The starting design was a 222-residue antibody Fv that had no reliably predicted position on its target, a carboxypeptidase regulatory-like domain-containing protein from Hymenobacter. All structures and binding effects reported here were computed, not measured.

Target sequence: MREQEVVHFRTVPGKAPVLFGQVQAVDDAGRYPMATSSVSVDGKVYYTNALGAYRVPVAVGKHQLVVEHTGVRSSRASVKVEPGDSVQVNFYLRYAD

Starting design: VH: EVQLQQSGAELVKPGASVKLSCTASGFTILNFNMHWVKQRPEQGLEWIGRIHPGTGDAKYDPKFQGKATITADTSSNTAYLQLSSLTSEDTAVYYCARHMRMRYWGQGTTLTVSS VL: DIVLTQSQKFMSTSVGDRVSVTCKASQNVGNKLAWYQQKPGQSPKALIYSAKKRASGVPDRFTGSGSGTDFTLTISNVQSEDLAEYFCQQQSRGLVTFGGGTKLEIK

Here is the predicted structure of the unmutated complex.
Amino acid sequence: MREQEVVHFRTVPGKAPVLFGQVQAVDDAGRYPMATSSVSVDGKVYYTNALGAYRVPVAVGKHQLVVEHTGVRSSRASVKVEPGDSVQVNFYLRYAD
Amino acid sequence: EVQLQQSGAELVKPGASVKLSCTASGFTILNFNMHWVKQRPEQGLEWIGRIHPGTGDAKYDPKFQGKATITADTSSNTAYLQLSSLTSEDTAVYYCARHMRMRYWGQGTTLTVSS
Amino acid sequence: DIVLTQSQKFMSTSVGDRVSVTCKASQNVGNKLAWYQQKPGQSPKALIYSAKKRASGVPDRFTGSGSGTDFTLTISNVQSEDLAEYFCQQQSRGLVTFGGGTKLEIK
Repeated sequence: MREQEVVHFRTVPGKAPVLFGQVQAVDDAGRYPMATSSVSVDGKVYYTNALGAYRVPVAVGKHQLVVEHTGVRSSRASVKVEPGDSVQVNFYLRYAD
Repeated sequence: EVQLQQSGAELVKPGASVKLSCTASGFTILNFNMHWVKQRPEQGLEWIGRIHPGTGDAKYDPKFQGKATITADTSSNTAYLQLSSLTSEDTAVYYCARHMRMRYWGQGTTLTVSS
Repeated sequence: DIVLTQSQKFMSTSVGDRVSVTCKASQNVGNKLAWYQQKPGQSPKALIYSAKKRASGVPDRFTGSGSGTDFTLTISNVQSEDLAEYFCQQQSRGLVTFGGGTKLEIK
């Protein structure tokens, strides 16, 4: 099972780069949005909305993401963002026992 | 500690409707499928359906479409099962469960449909 | 629809024995099969998920095996508290079905 999915988009010259995506929990029955998940980007915490989505403007460079929520295993990703990038990082979290 | 507390036993007449509840503590239902399961003494466990409370998406076994309506209220952390046009075949214990691989089931609600 | 068949409705055994409960799926469910225990008067309780993984707190005398269509729950060194009904369950394709159950008696 893939824990993350990373897609790079070159969208708008001159716009600040963004990291965005979905946080979903995964089990045998399917995938489910994880609202109010903690998405830490370089130590600063953001939260997913009711649909499990997040969007964080970031600087050009490497960024560390950590996703956490009660009842699931945490997930980490490292992504490099180039000028004008929008980088989608989707997280697929397994439920913890 | 995760717990699912179900509403009390119901005695109802044929043709009526009933709404059963399942209140969660120790977690928010927002992010977890909440399932309903029917058990009759001689017929084992039957899955009725489930809801994802965050999205409102509900899915039913075809046998229960038109019979059952599953809803959720995230502000009260409660899932609901509504059963309509009750008959004696609806006499059963009804369980709620947080997604079926986990150990968290409610205690069951006995529904008796009797003239 | 995926049908789960537990061919033995009723089984009798003795403390210390080894017993196997079988479950056959009408279609391939991969490893998306769970086992539940229901003691008299109680709610079902998860034993095994993903065909072979024990749920937290479940004794290691309970083991799950199989994949695809043929699955087995094995109870080694049966104890008196294992008196229960055992159900298999699948969640393939977003629908859930249960096997008909196997009642285990202990002499």

Residues were numbered sequentially along each chain, not by an antibody scheme. Each candidate was made from, and compared with, the best design so far, called the template.

## Candidate 1

Heavy-chain F32L and H52S replaced rings in CDR-H1 and CDR-H2, neither with assignable contacts. Their effect on the target was a probable impairment of predicted binding. The Fv remained unplaced, so no contact explained the decline, and the edits were dropped.

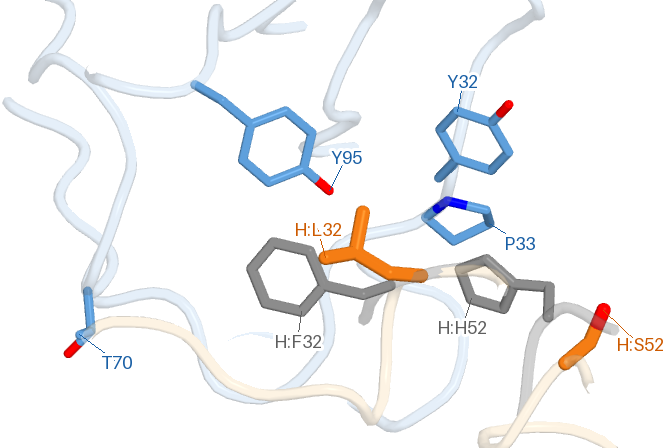
Heavy-chain F32L and H52S near target Tyr32, Pro33 and Tyr95, with old side chains gray, new ones orange and target residues blue. Throughout, dashed lines are the polar contacts of just the one model drawn; the text follows the consensus of the predictions, so the two can differ.

## Candidate 2

Heavy-chain H52Y and light-chain S50D (CDR-L2) were made on the same unplaced design. In predicted binding, they were a large improvement and became the template. Heavy-chain Tyr52 lay against target Tyr32 and hydrogen-bonded to the backbone of target Pro33. Light-chain Asp50 sat near the like-charged target Asp28, which made the tyrosine the likelier source of the gain, although neither edit was isolated.

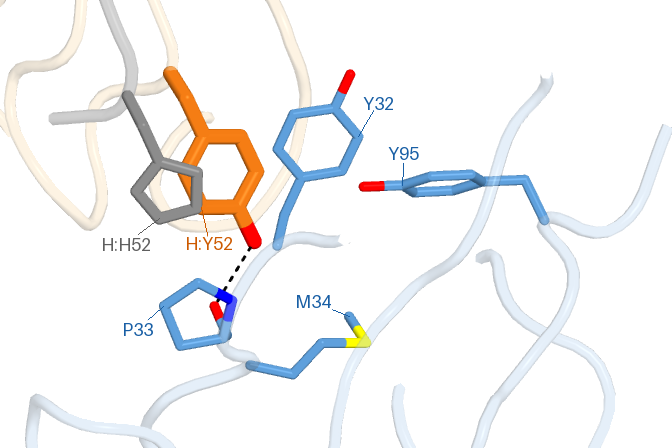
Heavy-chain H52Y beside target Tyr32, Pro33 and Met34.

## Candidate 3

Heavy-chain N31F and T55S came with light-chain K32E. Heavy-chain Asn31, in CDR-H1, had touched target Met34 and hydrogen-bonded to target Ala35, His69 and Tyr95. Heavy-chain Thr55 had rested on target Pro33, and light-chain Lys32 had formed a salt bridge with target Asp28.

Predicted binding dropped sharply, and the template stayed. No dependable pose remained. Phenylalanine could not supply the amide's hydrogen bonds, and the charge reversal probably turned attraction into repulsion.

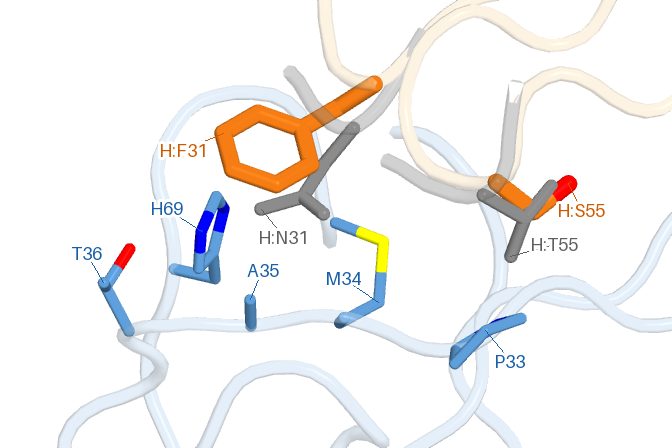
Heavy-chain N31F and T55S with target Pro33, Met34, Ala35 and His69.

## Candidate 4

The edits were heavy-chain M100N, in CDR-H3, and light-chain K52S. The methionine had touched target Asp27 and Ala29, while the lysine had no lasting contact. Carrying both, the binder was essentially unchanged in predicted binding, and neither was kept. Heavy-chain Asn100 met target Tyr95 instead, perhaps an even trade.

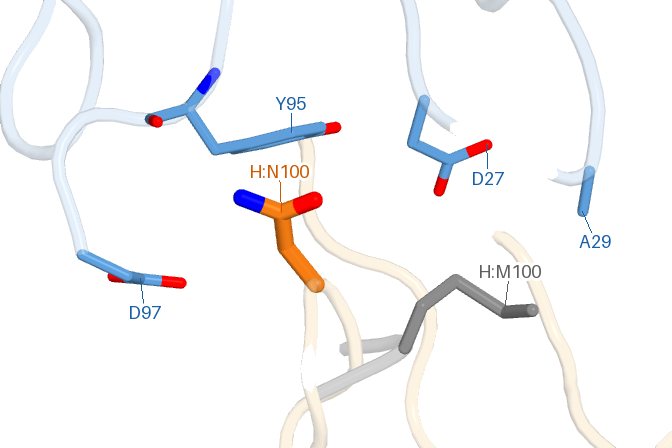
Heavy-chain M100N among target Asp27, Ala29 and Tyr95.

## Candidate 5

Heavy-chain N31D, N33L and Y52R altered the asparagine bonded to target Ala35 and His69, along with residues resting on target Tyr32. The computed result was a severe impairment, and the edits were discarded. The binder lost its defined position. Aspartate lacked the amide's hydrogen-bond donor, and flexible arginine was probably a poor substitute for the tyrosine ring.

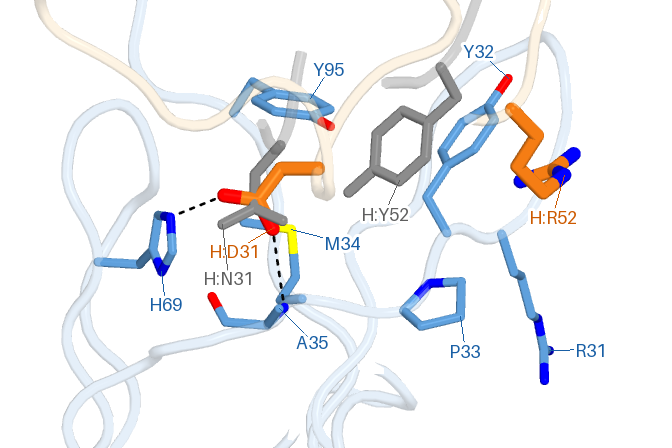
Heavy-chain N31D and Y52R with target Tyr32, Pro33, Ala35 and His69.

## Candidate 6

Heavy-chain L30E, Y52W and T55Y were combined. The leucine had grazed target Ala35 and Thr36, and the tyrosine and threonine had covered target Tyr32 and Pro33. In modelled binding, this was a long step backward from the template, which was retained. No clear pose emerged, possibly because the larger rings crowded target Pro33.

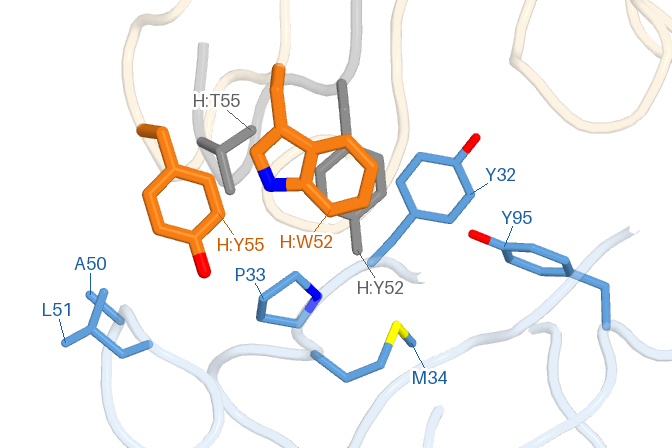
Heavy-chain Y52W and T55Y around target Tyr32 and Pro33.

## Candidate 7

Light-chain Q91Y and S92Y changed CDR-L3 residues that had made no consistent target contact. Predicted binding rose, and this became the template.

Light-chain Tyr91 settled against target Asp28, and light-chain Gly94 gained a backbone-to-backbone hydrogen bond with that residue, while light-chain Tyr92 found no regular partner. Heavy-chain His99 replaced heavy-chain Met100 against target Asp27, and heavy-chain Asn33 eased off target Tyr32. Closer engagement of target Asp28 plausibly accounted for the gain.

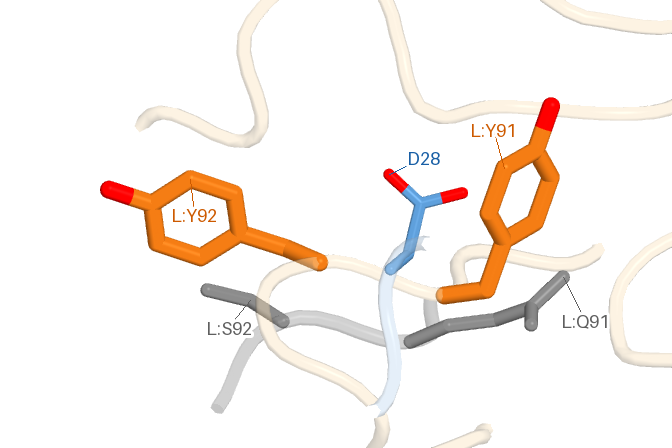
Light-chain Q91Y and S92Y beside target Asp28.

## Candidate 8

Heavy-chain N31I, R50I and Y52M introduced hydrophobic side chains. The arginine had only brushed target Ala29 and Tyr32, whereas the asparagine and tyrosine had hydrogen-bonded to the target's backbone. The binder was heavily impaired in predicted binding, so the template stood. It could no longer be placed, probably because isoleucine and methionine could not reproduce those bonds.

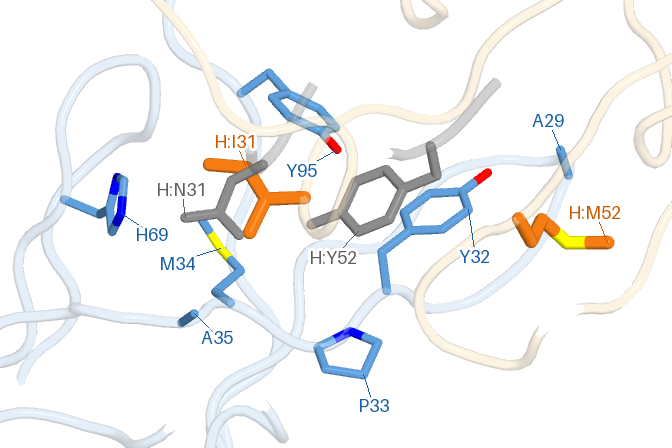
Heavy-chain N31I and Y52M near target Tyr32, Pro33, Ala35 and His69.

## Candidate 9

Heavy-chain Y52L and M100F were joined by light-chain G94A. On the target, the tyrosine had engaged Tyr32 and Pro33, the methionine Ala29, and the glycine the backbone of Asp28. A large impairment was predicted, and nothing was carried forward. The pose became uncertain. Losing the tyrosine was a plausible cause, though alanine may also have strained the light-chain loop.

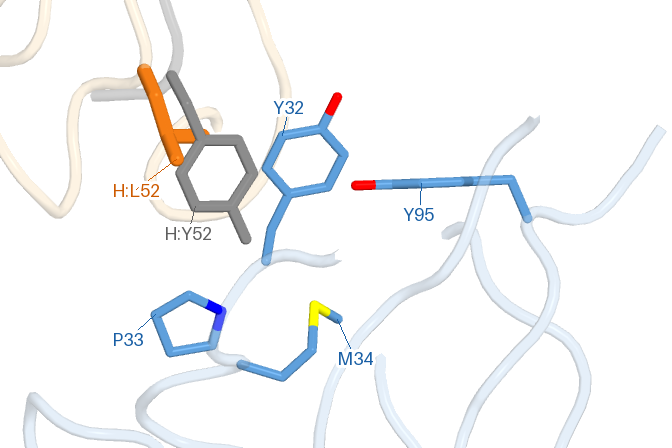
Heavy-chain Y52L with target Tyr32, Pro33 and Met34.

## Candidate 10

Heavy-chain L30I and Y52L replaced the leucine skimming target Ala35 and Thr36 and the tyrosine at target Tyr32 and Pro33. For predicted binding, the pair was a major step backward and was dropped.

Heavy-chain Ile30 touched target Ala35, and heavy-chain Leu52 still reached target Tyr32, but the bond to target Pro33 was gone. Heavy-chain Met100 and light-chain Tyr91 also lost their packing. Since L30I was conservative, this suggested that heavy-chain position 52 needed tyrosine's ring and hydroxyl, beyond simple hydrophobic contact.

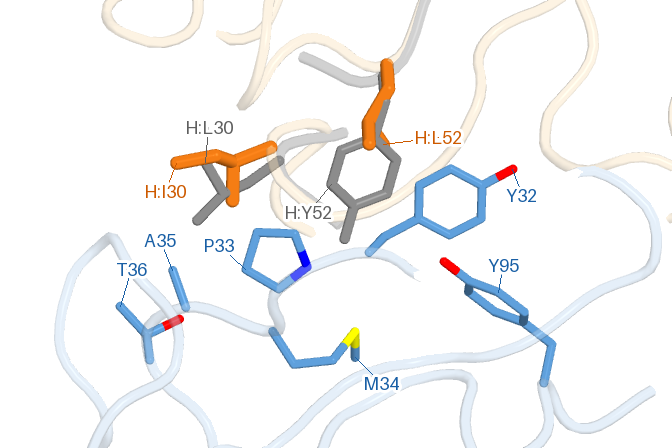
Heavy-chain Y52L and L30I along target Tyr32, Pro33, Ala35 and Thr36.

## Candidate 11

Heavy-chain T28I, L30E and F32P all fell in CDR-H1. The threonine and leucine had made only glancing contacts, while the phenylalanine had lain against target Gly71 and Tyr95. Computed binding fell steeply, leaving the template in place. No trustworthy pose was found. Proline removed the aromatic surface and may have distorted the loop carrying heavy-chain Asn31.

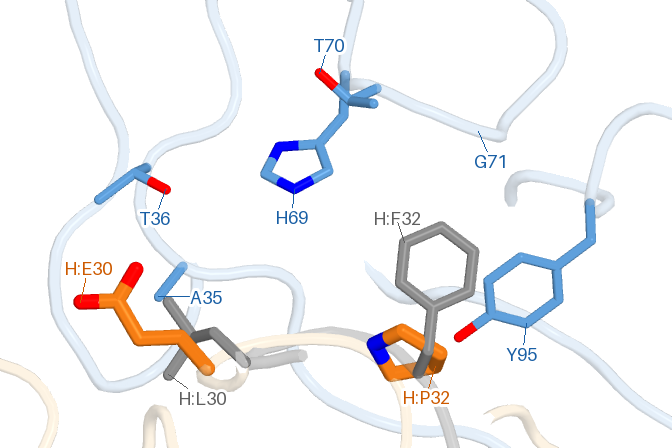
Heavy-chain F32P and L30E near target Ala35, Gly71 and Tyr95.

## Candidate 12

Heavy-chain N33E was paired with light-chain Y49R. The asparagine had grazed target Asp27, Ala29 and Tyr32, and the framework tyrosine had hydrogen-bonded to target Asp97. The binder was about level with the template in predicted binding and did not replace it.

Heavy-chain Glu33 and Arg50 hydrogen-bonded to target Tyr32, and light-chain Arg49 to the backbone of target Asp97. However, the new glutamate lay near target Asp27, the new arginine lay near target Arg73, and light-chain Tyr91 left target Asp28. Repulsion and lost packing may have cancelled the added bonds.

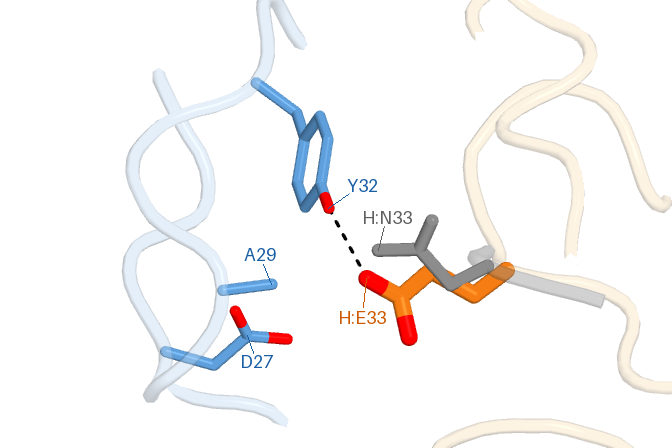
Heavy-chain N33E among target Asp27, Ala29 and Tyr32.

## Candidate 13

Heavy-chain H99Q, R101K and M102R reworked CDR-H3. The histidine had contacted target Asp27 and Tyr95, the arginine had brushed target Tyr95 through Asp97, and the methionine had no stable partner. The prediction was an improvement, and this became the template.

Heavy-chain Lys101 formed a salt bridge with target Asp28, as did heavy-chain Arg102 with target Asp97. Heavy-chain Gln99 stayed on target Tyr95, heavy-chain Asn33 gained a hydrogen bond to target Asp27, and heavy-chain Met100 left target Ala29. Positive charges matched to this acidic surface probably helped, though no edit could be credited alone.

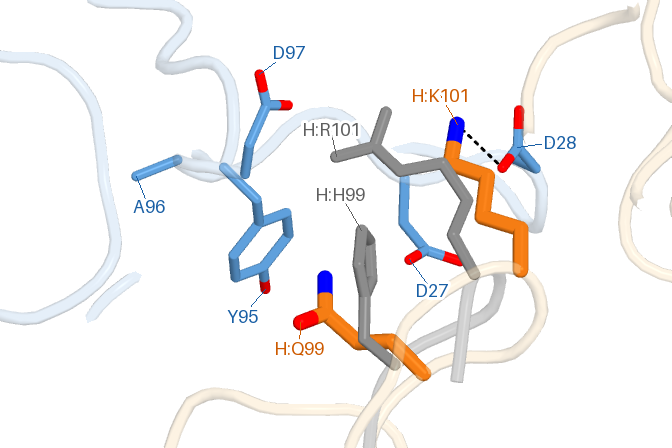
Heavy-chain H99Q and R101K with target Asp27, Asp28, Tyr95 and Asp97.

## Candidate 14

Heavy-chain Q99L and M100N replaced the glutamine on target Tyr95 and a methionine now without steady contact. In expected binding, they were a large step backward and were not kept. Heavy-chain Leu99 lost hold of the target, while heavy-chain Asn100 touched target Tyr95. Heavy-chain Lys101 traded its salt bridge for packing along target Tyr95 through Asp97, suggesting an unfavorable rearrangement of the loop.

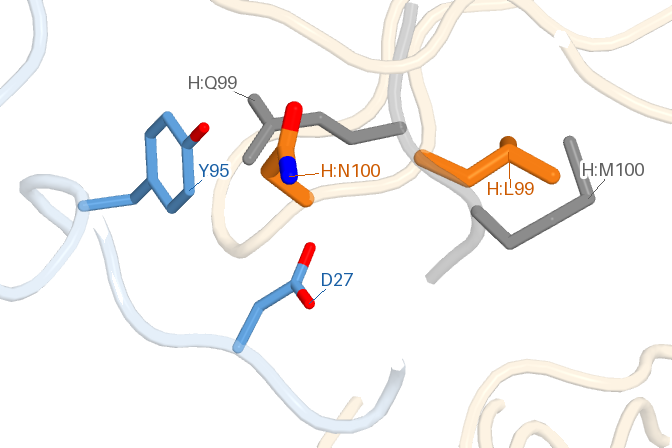
Heavy-chain M100N and Q99L near target Asp27 and Tyr95, with the old binder laid onto the new pose.

## Candidate 15

Heavy-chain G54A and K101Y changed a CDR-H2 glycine with no persistent contact and the lysine paired with target Asp28. Predicted binding dropped, and the template stayed. Heavy-chain Ala54 only grazed target Pro33, and heavy-chain Tyr101 scarcely reached target Asp28. Such light contacts probably could not repay the lost salt bridge.

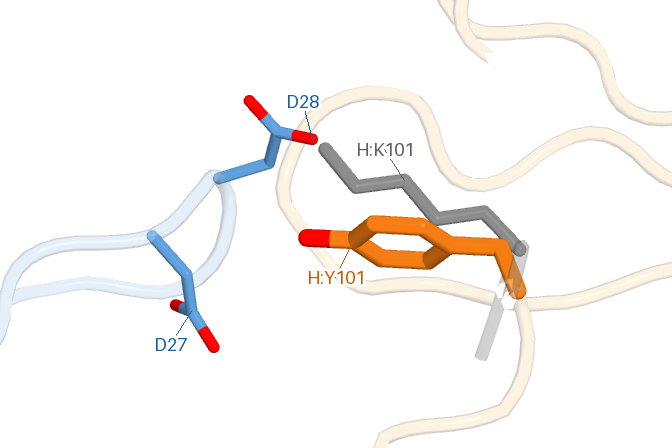
Heavy-chain K101Y beside target Asp27 and Asp28.

## Candidate 16

Heavy-chain M100N and K101Y replaced the unengaged methionine and the lysine bridging to target Asp28. Carrying them, the binder was impaired in modelled binding and was set aside. Heavy-chain Asn100 hydrogen-bonded to the backbone of target Ala96, and heavy-chain Gln99 to target Asp27, but the tyrosine held no steady contact. The missing charge pair apparently outweighed these bonds.

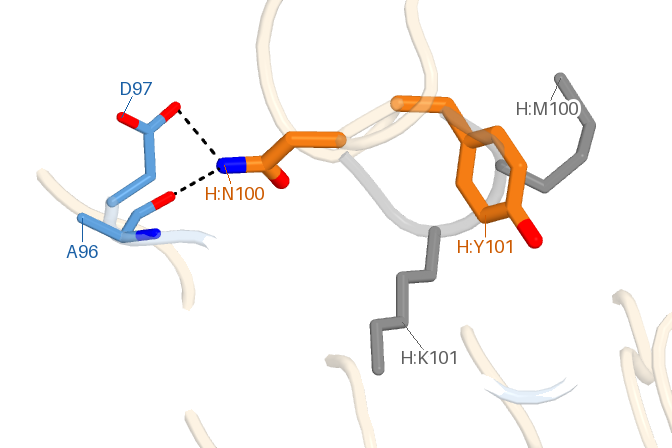
Heavy-chain M100N and K101Y near target Ala96 and Asp97, with the old binder overlaid on the new pose.

## Candidate 17

Heavy-chain N33Y accompanied M100N and K101Y. The old asparagine had engaged target Asp27 and Tyr32, the lysine target Asp28, and the methionine nothing consistently. A severe impairment was predicted, and the template stood.

Heavy-chain Tyr33 hydrogen-bonded to target Tyr32, heavy-chain Asn100 met target Tyr95, and heavy-chain Tyr101 lay on target Gly71, Tyr95 and Ala96. Target Asp28, however, lost its salt bridge and its contacts with light-chain Tyr91 and Gly94, which likely cost more than the new packing returned.

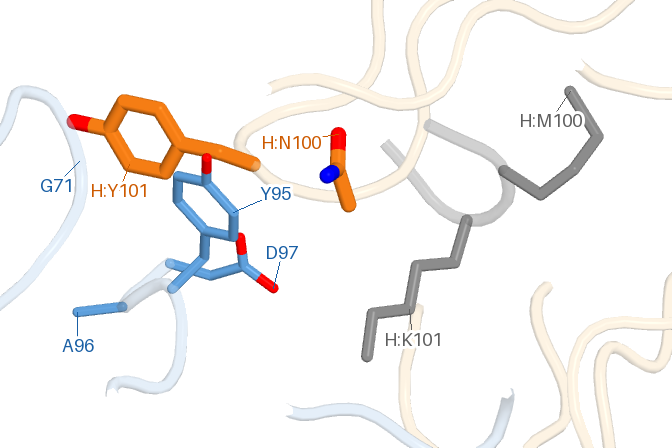
Heavy-chain K101Y and M100N near target Gly71, Tyr95 and Ala96, with the old binder superposed on the new pose.

## Final design

Candidate 13 was the best overall, with a confidently modelled interface and far better predicted binding than the start. It carried heavy-chain H52Y, H99Q, R101K and M102R, and light-chain S50D, Q91Y and S92Y.

Final sequence: VH: EVQLQQSGAELVKPGASVKLSCTASGFTILNFNMHWVKQRPEQGLEWIGRIYPGTGDAKYDPKFQGKATITADTSSNTAYLQLSSLTSEDTAVYYCARQMKRRYWGQGTTLTVSS VL: DIVLTQSQKFMSTSVGDRVSVTCKASQNVGNKLAWYQQKPGQSPKALIYDAKKRASGVPDRFTGSGSGTDFTLTISNVQSEDLAEYFCQQYYRGLVTFGGGTKLEIK

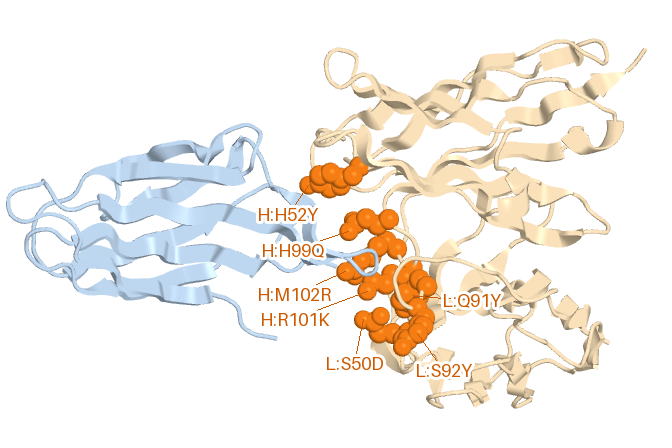
The final complex, with the target pale blue, the binder pale orange and side chains that differ from the start as orange spheres.

Along target Tyr32 through Ala35 and around target His69 and Tyr95, the predictions favored packing combined with hydrogen bonding: tyrosine at heavy-chain 52, asparagine at heavy-chain 31 and phenylalanine at heavy-chain 32. Every candidate that replaced one of these fared worse, though always alongside other edits.

At the target's acidic loops, they favored well-placed positive charge. Heavy-chain Lys101 and light-chain Lys32 paired with target Asp28, supported by the ring of light-chain Tyr91 and the backbone of light-chain Gly94. Heavy-chain Arg102 and light-chain Tyr49 engaged target Asp97, while the heavy-chain amides Asn33 and Gln99 suited target Asp27 and Tyr95, respectively.

The predictions argued against replacing these polar residues with hydrophobic ones, putting proline at heavy-chain 32, or giving up the contacts with target Asp28 for extra packing elsewhere.